# Shaping a nanobody against an archaeal MoaD family protein

The target, a MoaD family protein from Archaea: MTSIVFRTFGNISAITKQNQMSMEFEGCTAEDFLNKLIEEFGEDMKKILFPGGSLSDLIFILINGRNIEGLEGLETKIKDGDTVSVLPMTAGG

The starting nanobody: DVQLVESGGGLVQPGGSLRLSCAASESIYSSNFMAWYRQGPGEQRELVAVINIEGLTAYADSVKGRFTISRDNAKNMVYLLMSNLRPEDTAVYYCNRMDPAPWGQGTQVTVSS

Predicted structure:
Amino acid sequence: MTSIVFRTFGNISAITKQNQMSMEFEGCTAEDFLNKLIEEFGEDMKKILFPGGSLSDLIFILINGRNIEGLEGLETKIKDGDTVSVLPMTAGG
Amino acid sequence: DVQLVESGGGLVQPGGSLRLSCAASESIYSSNFMAWYRQGPGEQRELVAVINIEGLTAYADSVKGRFTISRDNAKNMVYLLMSNLRPEDTAVYYCNRMDPAPWGQGTQVTVSS
Repeated sequence: MTSIVFRTFGNISAITKQNQMSMEFEGCTAEDFLNKLIEEFGEDMKKILFPGGSLSDLIFILINGRNIEGLEGLETKIKDGDTVSVLPMTAGG
Repeated sequence: DVQLVESGGGLVQPGGSLRLSCAASESIYSSNFMAWYRQGPGEQRELVAVINIEGLTAYADSVKGRFTISRDNAKNMVYLLMSNLRPEDTAVYYCNRMDPAPWGQGTQVTVSS
């Protein structure tokens, strides 16, 4: 079990009904965490994260402020106590 | 450490507008994400708006369509244009990087009749 602080934003917050929450999940990677989000929040979360079956280009995942694209991508390891932010970003506003 | 100085807050009537500014002591080209947060009375600091180096943005639902974040990397400035302000927007507003950095003093926004 990996225990983290999940920070939400935009339409993700609309689904979770919270800006921030503690979460636990089985495994240790960003992908494991995203699978937990889909398990917990269902199809609405999945459509935001994986609209075409792969992670959306407009979803940014930060672990303690660092973008996973600059690390190991979905295989980036998450540790207990990390803050994980999921940012659904758009162009022009 | 980068120092961030917020300004532009004040007292405004509901429906009014304000433009907040954030001056950084160092170049923000290295800060892929810049953000505005706010903290209302007795509340936790919450993320309000974020902008990345490419100009992609995200907003809290409560401010979407009313607030616009922008950045001027050449001037080391980040802005928050707030329109159609509501009493619930009353808070101290903070600019910060998404990477670890010290918080500034913030700038008070008060929306009241």

The site is a hydrophobic patch formed by the target's Phe9, Phe60, Leu62, Leu87 and Met89, beside a tail running from Thr90 to Gly93. Nothing here is measured in a lab: every structure and outcome is computed.

Numbering is sequential along each chain and follows no antibody scheme. Mutated residues always belong to the nanobody, and the residues they touch to the target. The baseline is the best design so far.

## The tail and the hydrophobic patch

Problem: In CDR2, Thr57 hydrogen-bonds to the backbones of Thr90 and Gly93, while Ala58 rests on Phe9 and Met89. What do T57Y and A58I do?

Solution: Predicted affinity is about the same, so the baseline stays. Tyr57 keeps the Thr90 bond and lies against Thr90 and Gly92, and Ile58 adds Pro88. Losses may offset these gains: the Gly93 bond goes, and the nanobody's Val50 and Asn52 part from Phe9 and Met89, respectively.

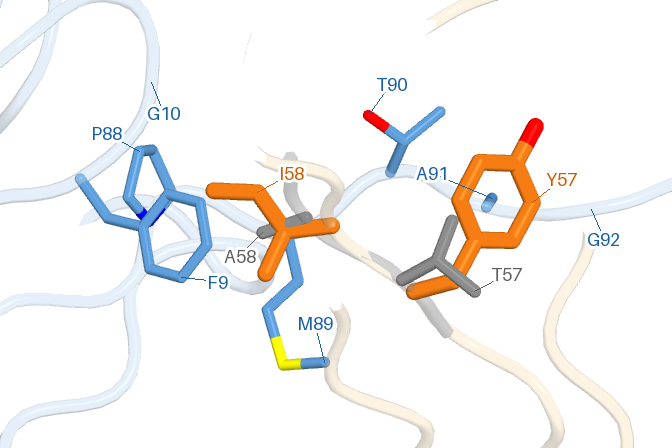
T57Y and A58I near Phe9, Pro88 and Thr90, with old side chains gray, new ones orange and target residues blue. Each close-up shows one of several predicted models, with close polar atoms joined by dashes; the text follows the consensus of the predictions, so the two can differ.

Problem: Phe33 in CDR1 covers Phe60, Leu62, Leu87 and Met89, whereas Asp99 in CDR3 only grazes Gly65 and Arg66. How does a mutant with F33I and D99G fare?

Solution: It is strongly disfavored by the calculation, which finds no reliable pose. Isoleucine may be too small to span the patch like a flat ring, though glycine could also loosen CDR3.

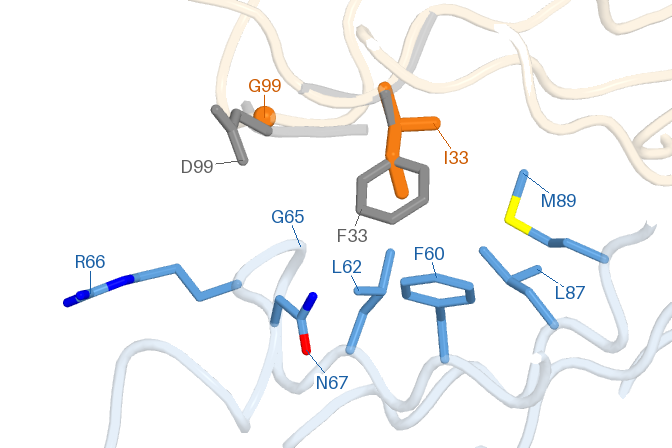
F33I and D99G overlaid on the baseline pose, near Phe60, Leu62 and Gly65.

Problem: Phe33 sits on that same patch, and Ala58 on Phe9 and Met89. What follows from F33R with A58L?

Solution: Predicted affinity falls sharply, and the complex cannot be modelled with confidence. Arginine is the likelier cause, since burying a charge among hydrocarbon side chains is costly.

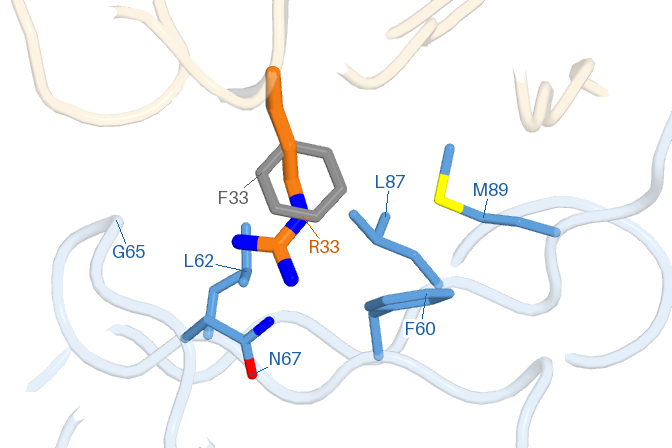
F33R overlaid on the baseline pose, near Phe60, Leu62 and Leu87.

Problem: Thr57 bonds to the tail, and Tyr59 leans on Gly93. What happens when T57V and Y59F remove both hydroxyl groups?

Solution: The modelled interface improves, and this mutant becomes the baseline. Val57 keeps the backbone bond to Thr90 and meets Gly92, while Phe59 only brushes Phe9 and Gly10. Valine's branched shape suits an extended backbone, but the contacts offer no clear explanation for the gain.

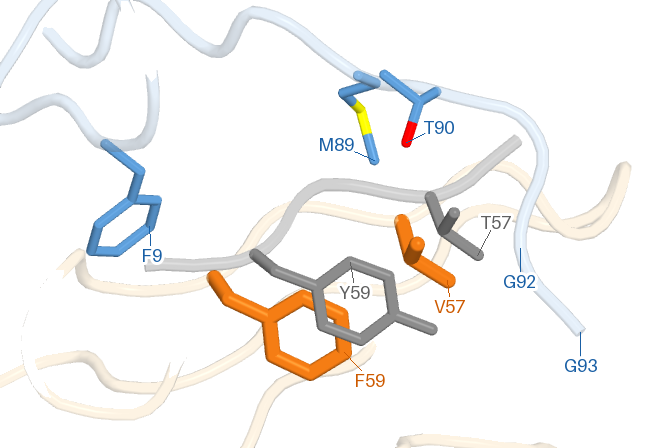
T57V and Y59F near Phe9, Thr90, Gly92 and Gly93.

Problem: Ala58 now scarcely reaches Phe9, Pro88 and Met89, and Met98 in CDR3 touches Leu62 and Gly65. What comes of A58L with M98Y?

Solution: Predicted affinity rises, and both mutations are carried forward. The nanobody's Leu58 fits against Phe9, Leu87, Pro88 and Met89. Tyr98 covers Leu62 and Leu87 and hydrogen-bonds to Ser85. Both plausibly help by burying more of the patch, though their shares cannot be separated.

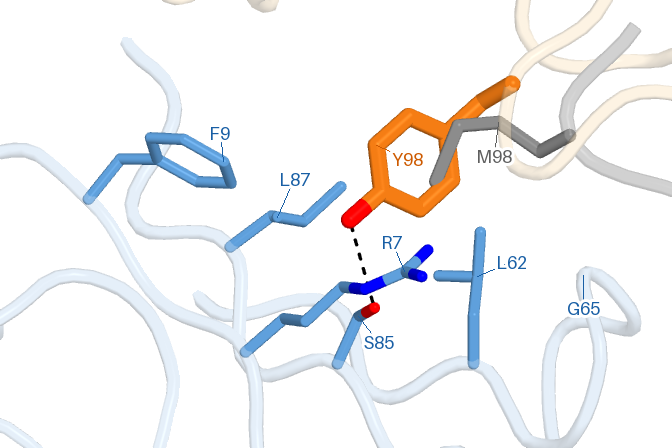
M98Y near Leu62, Ser85 and Leu87.

## The patch and its rim

Problem: Phe33 now touches Asn67 as well as the patch. Leu56 in CDR2 contacts the target's Leu58, Phe60, Met89, Thr90 and Ala91. What is the effect of F33Y and L56R?

Solution: The modelled interface deteriorates badly, and the baseline stands. Tyr33 hydrogen-bonds to Asn67 but leaves Phe60 and Leu87, while Arg56 loses the target's Leu58 and Ala91. One polar bond seems poor compensation for so much hydrophobic packing.

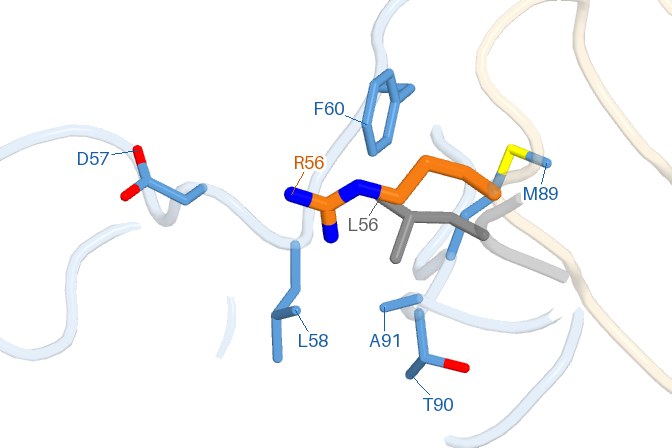
L56R near the target's Leu58, Phe60, Met89 and Ala91.

Problem: Val57 pairs with Thr90 and touches Gly92, and Tyr98 spans Leu62, Ser85 and Leu87. Where do V57S and Y98L lead?

Solution: Predicted affinity is much lower, with no dependable pose. Leucine cannot hydrogen-bond to Ser85, and serine offers the tail less surface. Either could matter.

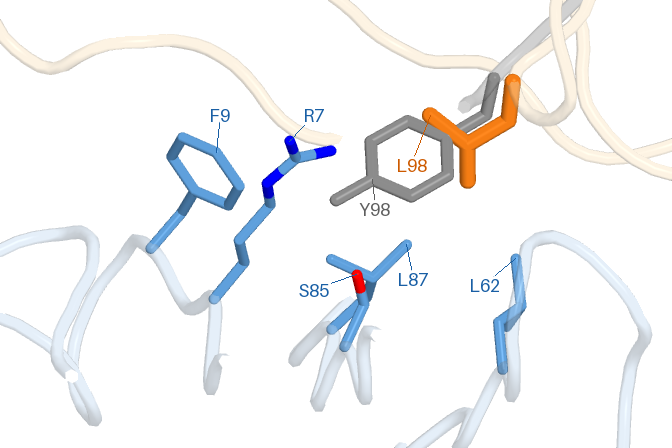
Y98L overlaid on the baseline pose, near Leu62, Ser85 and Leu87.

Problem: Val50 in CDR2 touches Met89. Asp99 now forms a salt bridge with Arg7 and rests on Gly65. How do V50P and D99W play out?

Solution: The pair is heavily disfavored by the calculation, and the placement is uncertain. Proline may distort the strand that carries it, and tryptophan has no charge to match Arg7.

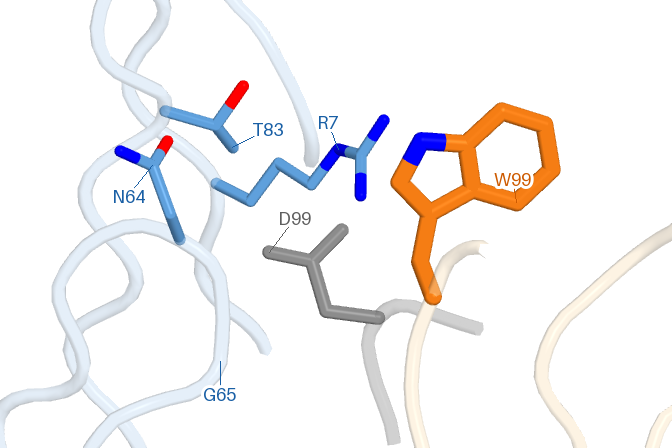
D99W overlaid on the baseline pose, near Arg7, Asn64 and Gly65.

Problem: With Phe33 on the patch and Val57 against Thr90 and Gly92, what do F33Y and V57I bring?

Solution: Predicted affinity drops steeply. Ile57 keeps valine's contacts, but Tyr33 again trades Phe60 and Leu87 for a bond to Asn67. The repeated pattern suggests that the hydroxyl pulls the ring out of position.

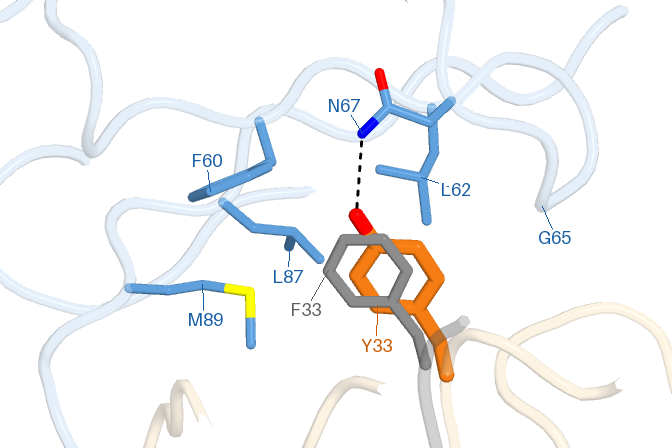
F33Y near Phe60, Leu62, Asn67 and Leu87.

Problem: Val50 lies against Met89, and Val57 along the tail. What if V50F and V57I enlarge both?

Solution: The modelled interface deteriorates severely, leaving no trustworthy pose. A phenyl ring may crowd Met89, although Ile57 cannot be cleared of blame.

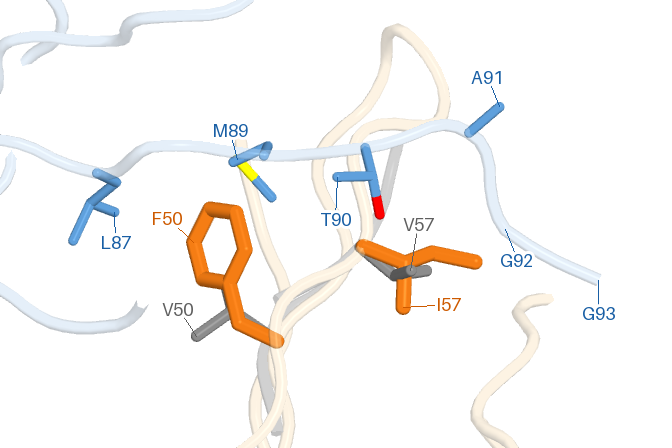
V50F and V57I overlaid on the baseline pose, near Met89, Thr90 and Gly92.

## CDR3 and CDR2 on either side of the patch

Problem: Val57 holds Thr90 and Gly92, while Asp99 pairs with Arg7 and touches Gly65. What changes with V57I and D99N?

Solution: Predicted affinity is far lower. Ile57 adds another hydrogen bond to Thr90, and Asn99 bonds to the backbone of Asn64, but the salt bridge is gone. Losing the charge is a plausible cause. However, all three mutants carrying Ile57 fare poorly, so it may contribute.

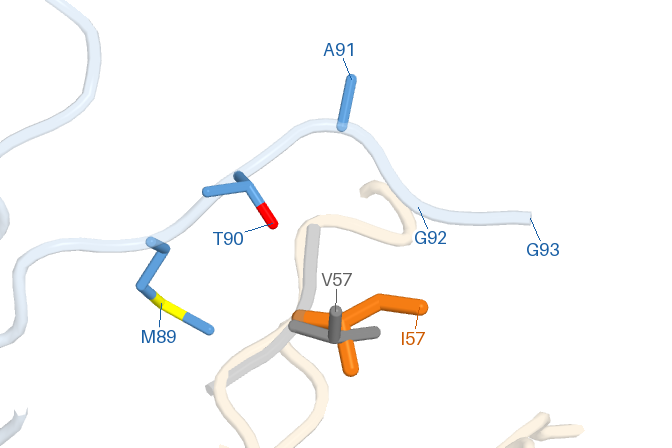
V57I near Thr90, Ala91 and Gly92.

Problem: Val50 meets Met89, and Tyr98 covers Leu62 and Leu87 while bonding to Ser85. How are V50I and Y98D received?

Solution: The calculation strongly disfavors them and settles on no clear pose. Aspartate probably does more harm than the extra carbon at position 50, since it puts a short, charged group beside two leucines.

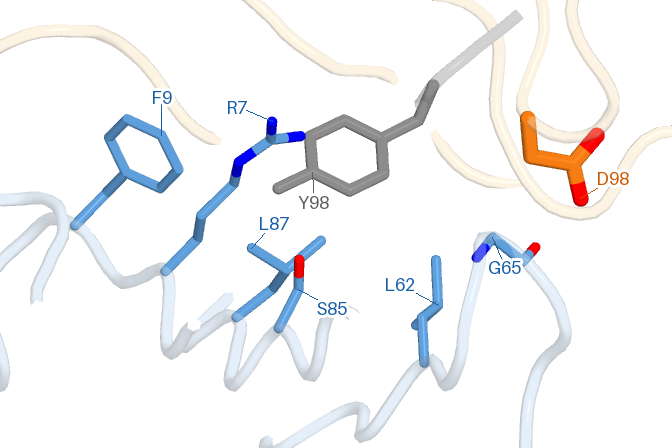
Y98D overlaid on the baseline pose, near Arg7, Leu62, Ser85 and Leu87.

Problem: Leu56 nestles between Phe60 and the tail, and Asp99 pairs with Arg7. What results from L56D and D99S?

Solution: Predicted affinity falls a long way, and no convincing complex emerges. Like arginine before it, aspartate at 56 brings charge into a largely hydrophobic spot. Serine also forfeits the salt bridge, so both may count.

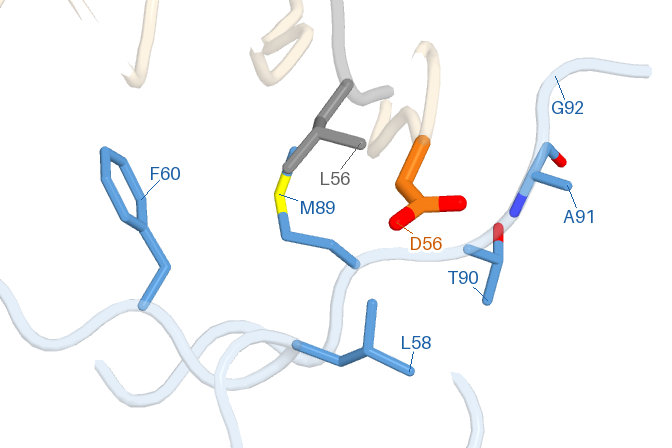
L56D near the target's Leu58, Phe60, Met89 and Ala91.

Problem: Asn52 in CDR2 makes only glancing contact with Phe60 and Met89, while Tyr98 sits on Leu62, Ser85 and Leu87. What about N52Y with Y98D?

Solution: This mutant is greatly disfavored by the calculation, and its pose is unresolved. Asp98 is shared with an earlier large loss, which makes it the main suspect and leaves the effect of Tyr52 unknown.

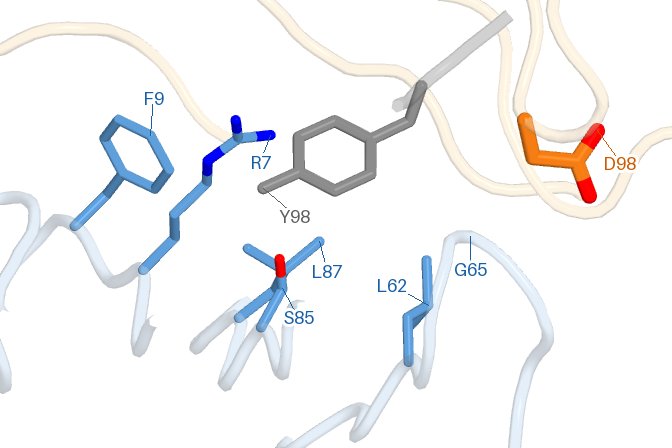
Y98D overlaid on the baseline pose, near Leu62, Gly65, Ser85 and Leu87.

Problem: Asn52 skims Phe60 and Met89, and Val57 adjoins Thr90 and Gly92. What do N52S and V57F yield?

Solution: The modelled interface deteriorates markedly, so the baseline is again unchanged. Ser52 hardly reaches Met89, Phe57 keeps the backbone bond and lies on Thr90 and Gly92, and the nanobody's Leu58 loses Pro88. These small shifts do not explain so large a drop, especially as a ring at 57 was tolerated earlier.

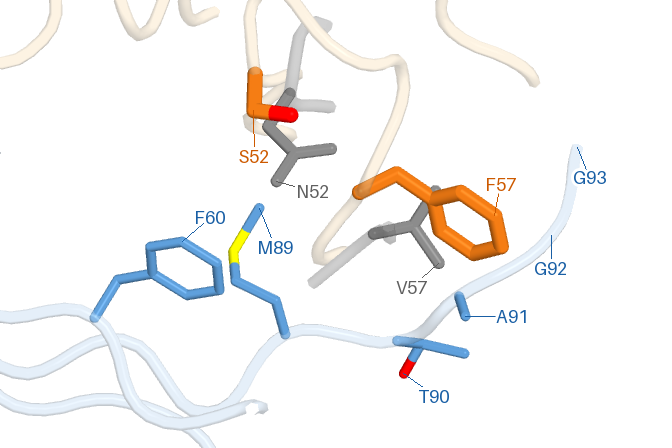
N52S and V57F near Phe60, Met89, Thr90 and Gly92.

## Loop positions beside the interface

Problem: Neither Ser31 in CDR1 nor Ile53 in CDR2 touches the target consistently. What is the effect of S31G and I53P?

Solution: Predicted affinity is higher, making this mutant the baseline. The new residues also stay clear of the target, but the nanobody's Asn52 now settles on Met89 as its Leu56 leaves that residue. Glycine permits unusual backbone angles and proline restricts them, so altered loop shape is a possible reason.

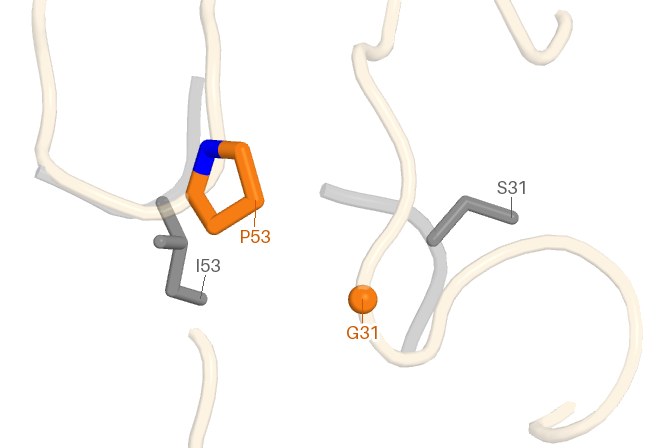
S31G and I53P, with no target residue near enough to draw.

Problem: Pro100 and Ala101 in CDR3 have no lasting contact with the target. What do P100G and A101N do?

Solution: The mutant is favored by the calculation, and both mutations are kept. Neither new residue engages the target. The nanobody's Asp99, which in the latest baseline lay against Asn64 and Gly65, leaves them and regains its salt bridge with Arg7, while Phe33 regains Asn67. A freer backbone may let the aspartate turn toward its partner.

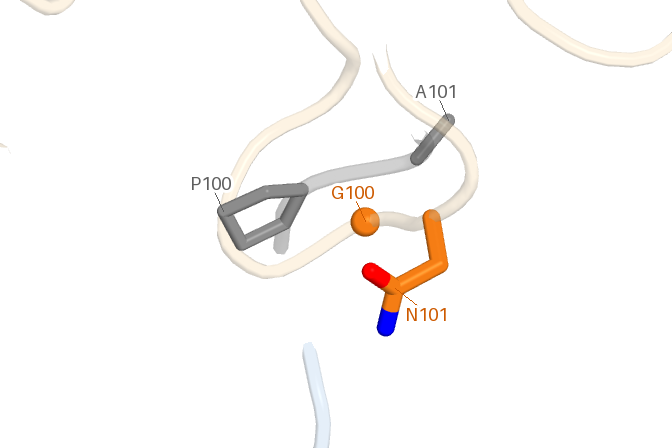
P100G and A101N, with no target residue within drawing range.

## What the target asks of a binder

The best design carries S31G, I53P, T57V, A58L, Y59F, M98Y, P100G and A101N. Its predicted affinity is far higher than at the start, and its interface is modelled with confidence.

Its sequence: DVQLVESGGGLVQPGGSLRLSCAASESIYSGNFMAWYRQGPGEQRELVAVINPEGLVLFADSVKGRFTISRDNAKNMVYLLMSNLRPEDTAVYYCNRYDGNPWGQGTQVTVSS

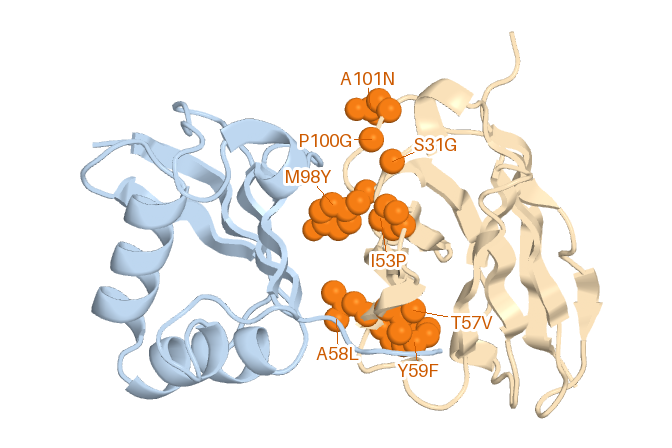
The final complex, with the target pale blue, the nanobody pale orange and side chains that differ from the start as orange spheres.

The predictions favor a hydrophobic center with a few polar anchors. On the nanobody, that means phenylalanine at 33 over Phe60, Leu62, Leu87 and Met89, leucine at 56 between Phe60 and the tail, and leucine at 58 against Phe9 and Pro88. Leu47 and a compact Val50 complete the packing.

The favored anchors are the backbone bond from Val57 to Thr90, a tyrosine at 98 that covers two leucines while bonding to Ser85, and an aspartate at 99 facing Arg7. Glycine or proline in the neighboring loops may help position these contacts.

The calculations argue against charge at 33, 56 or 98, a hydroxyl on the ring at 33, removing the charge at 99, and replacing Val50 or Val57. Because every mutant carries two mutations, these preferences at single positions remain inferences.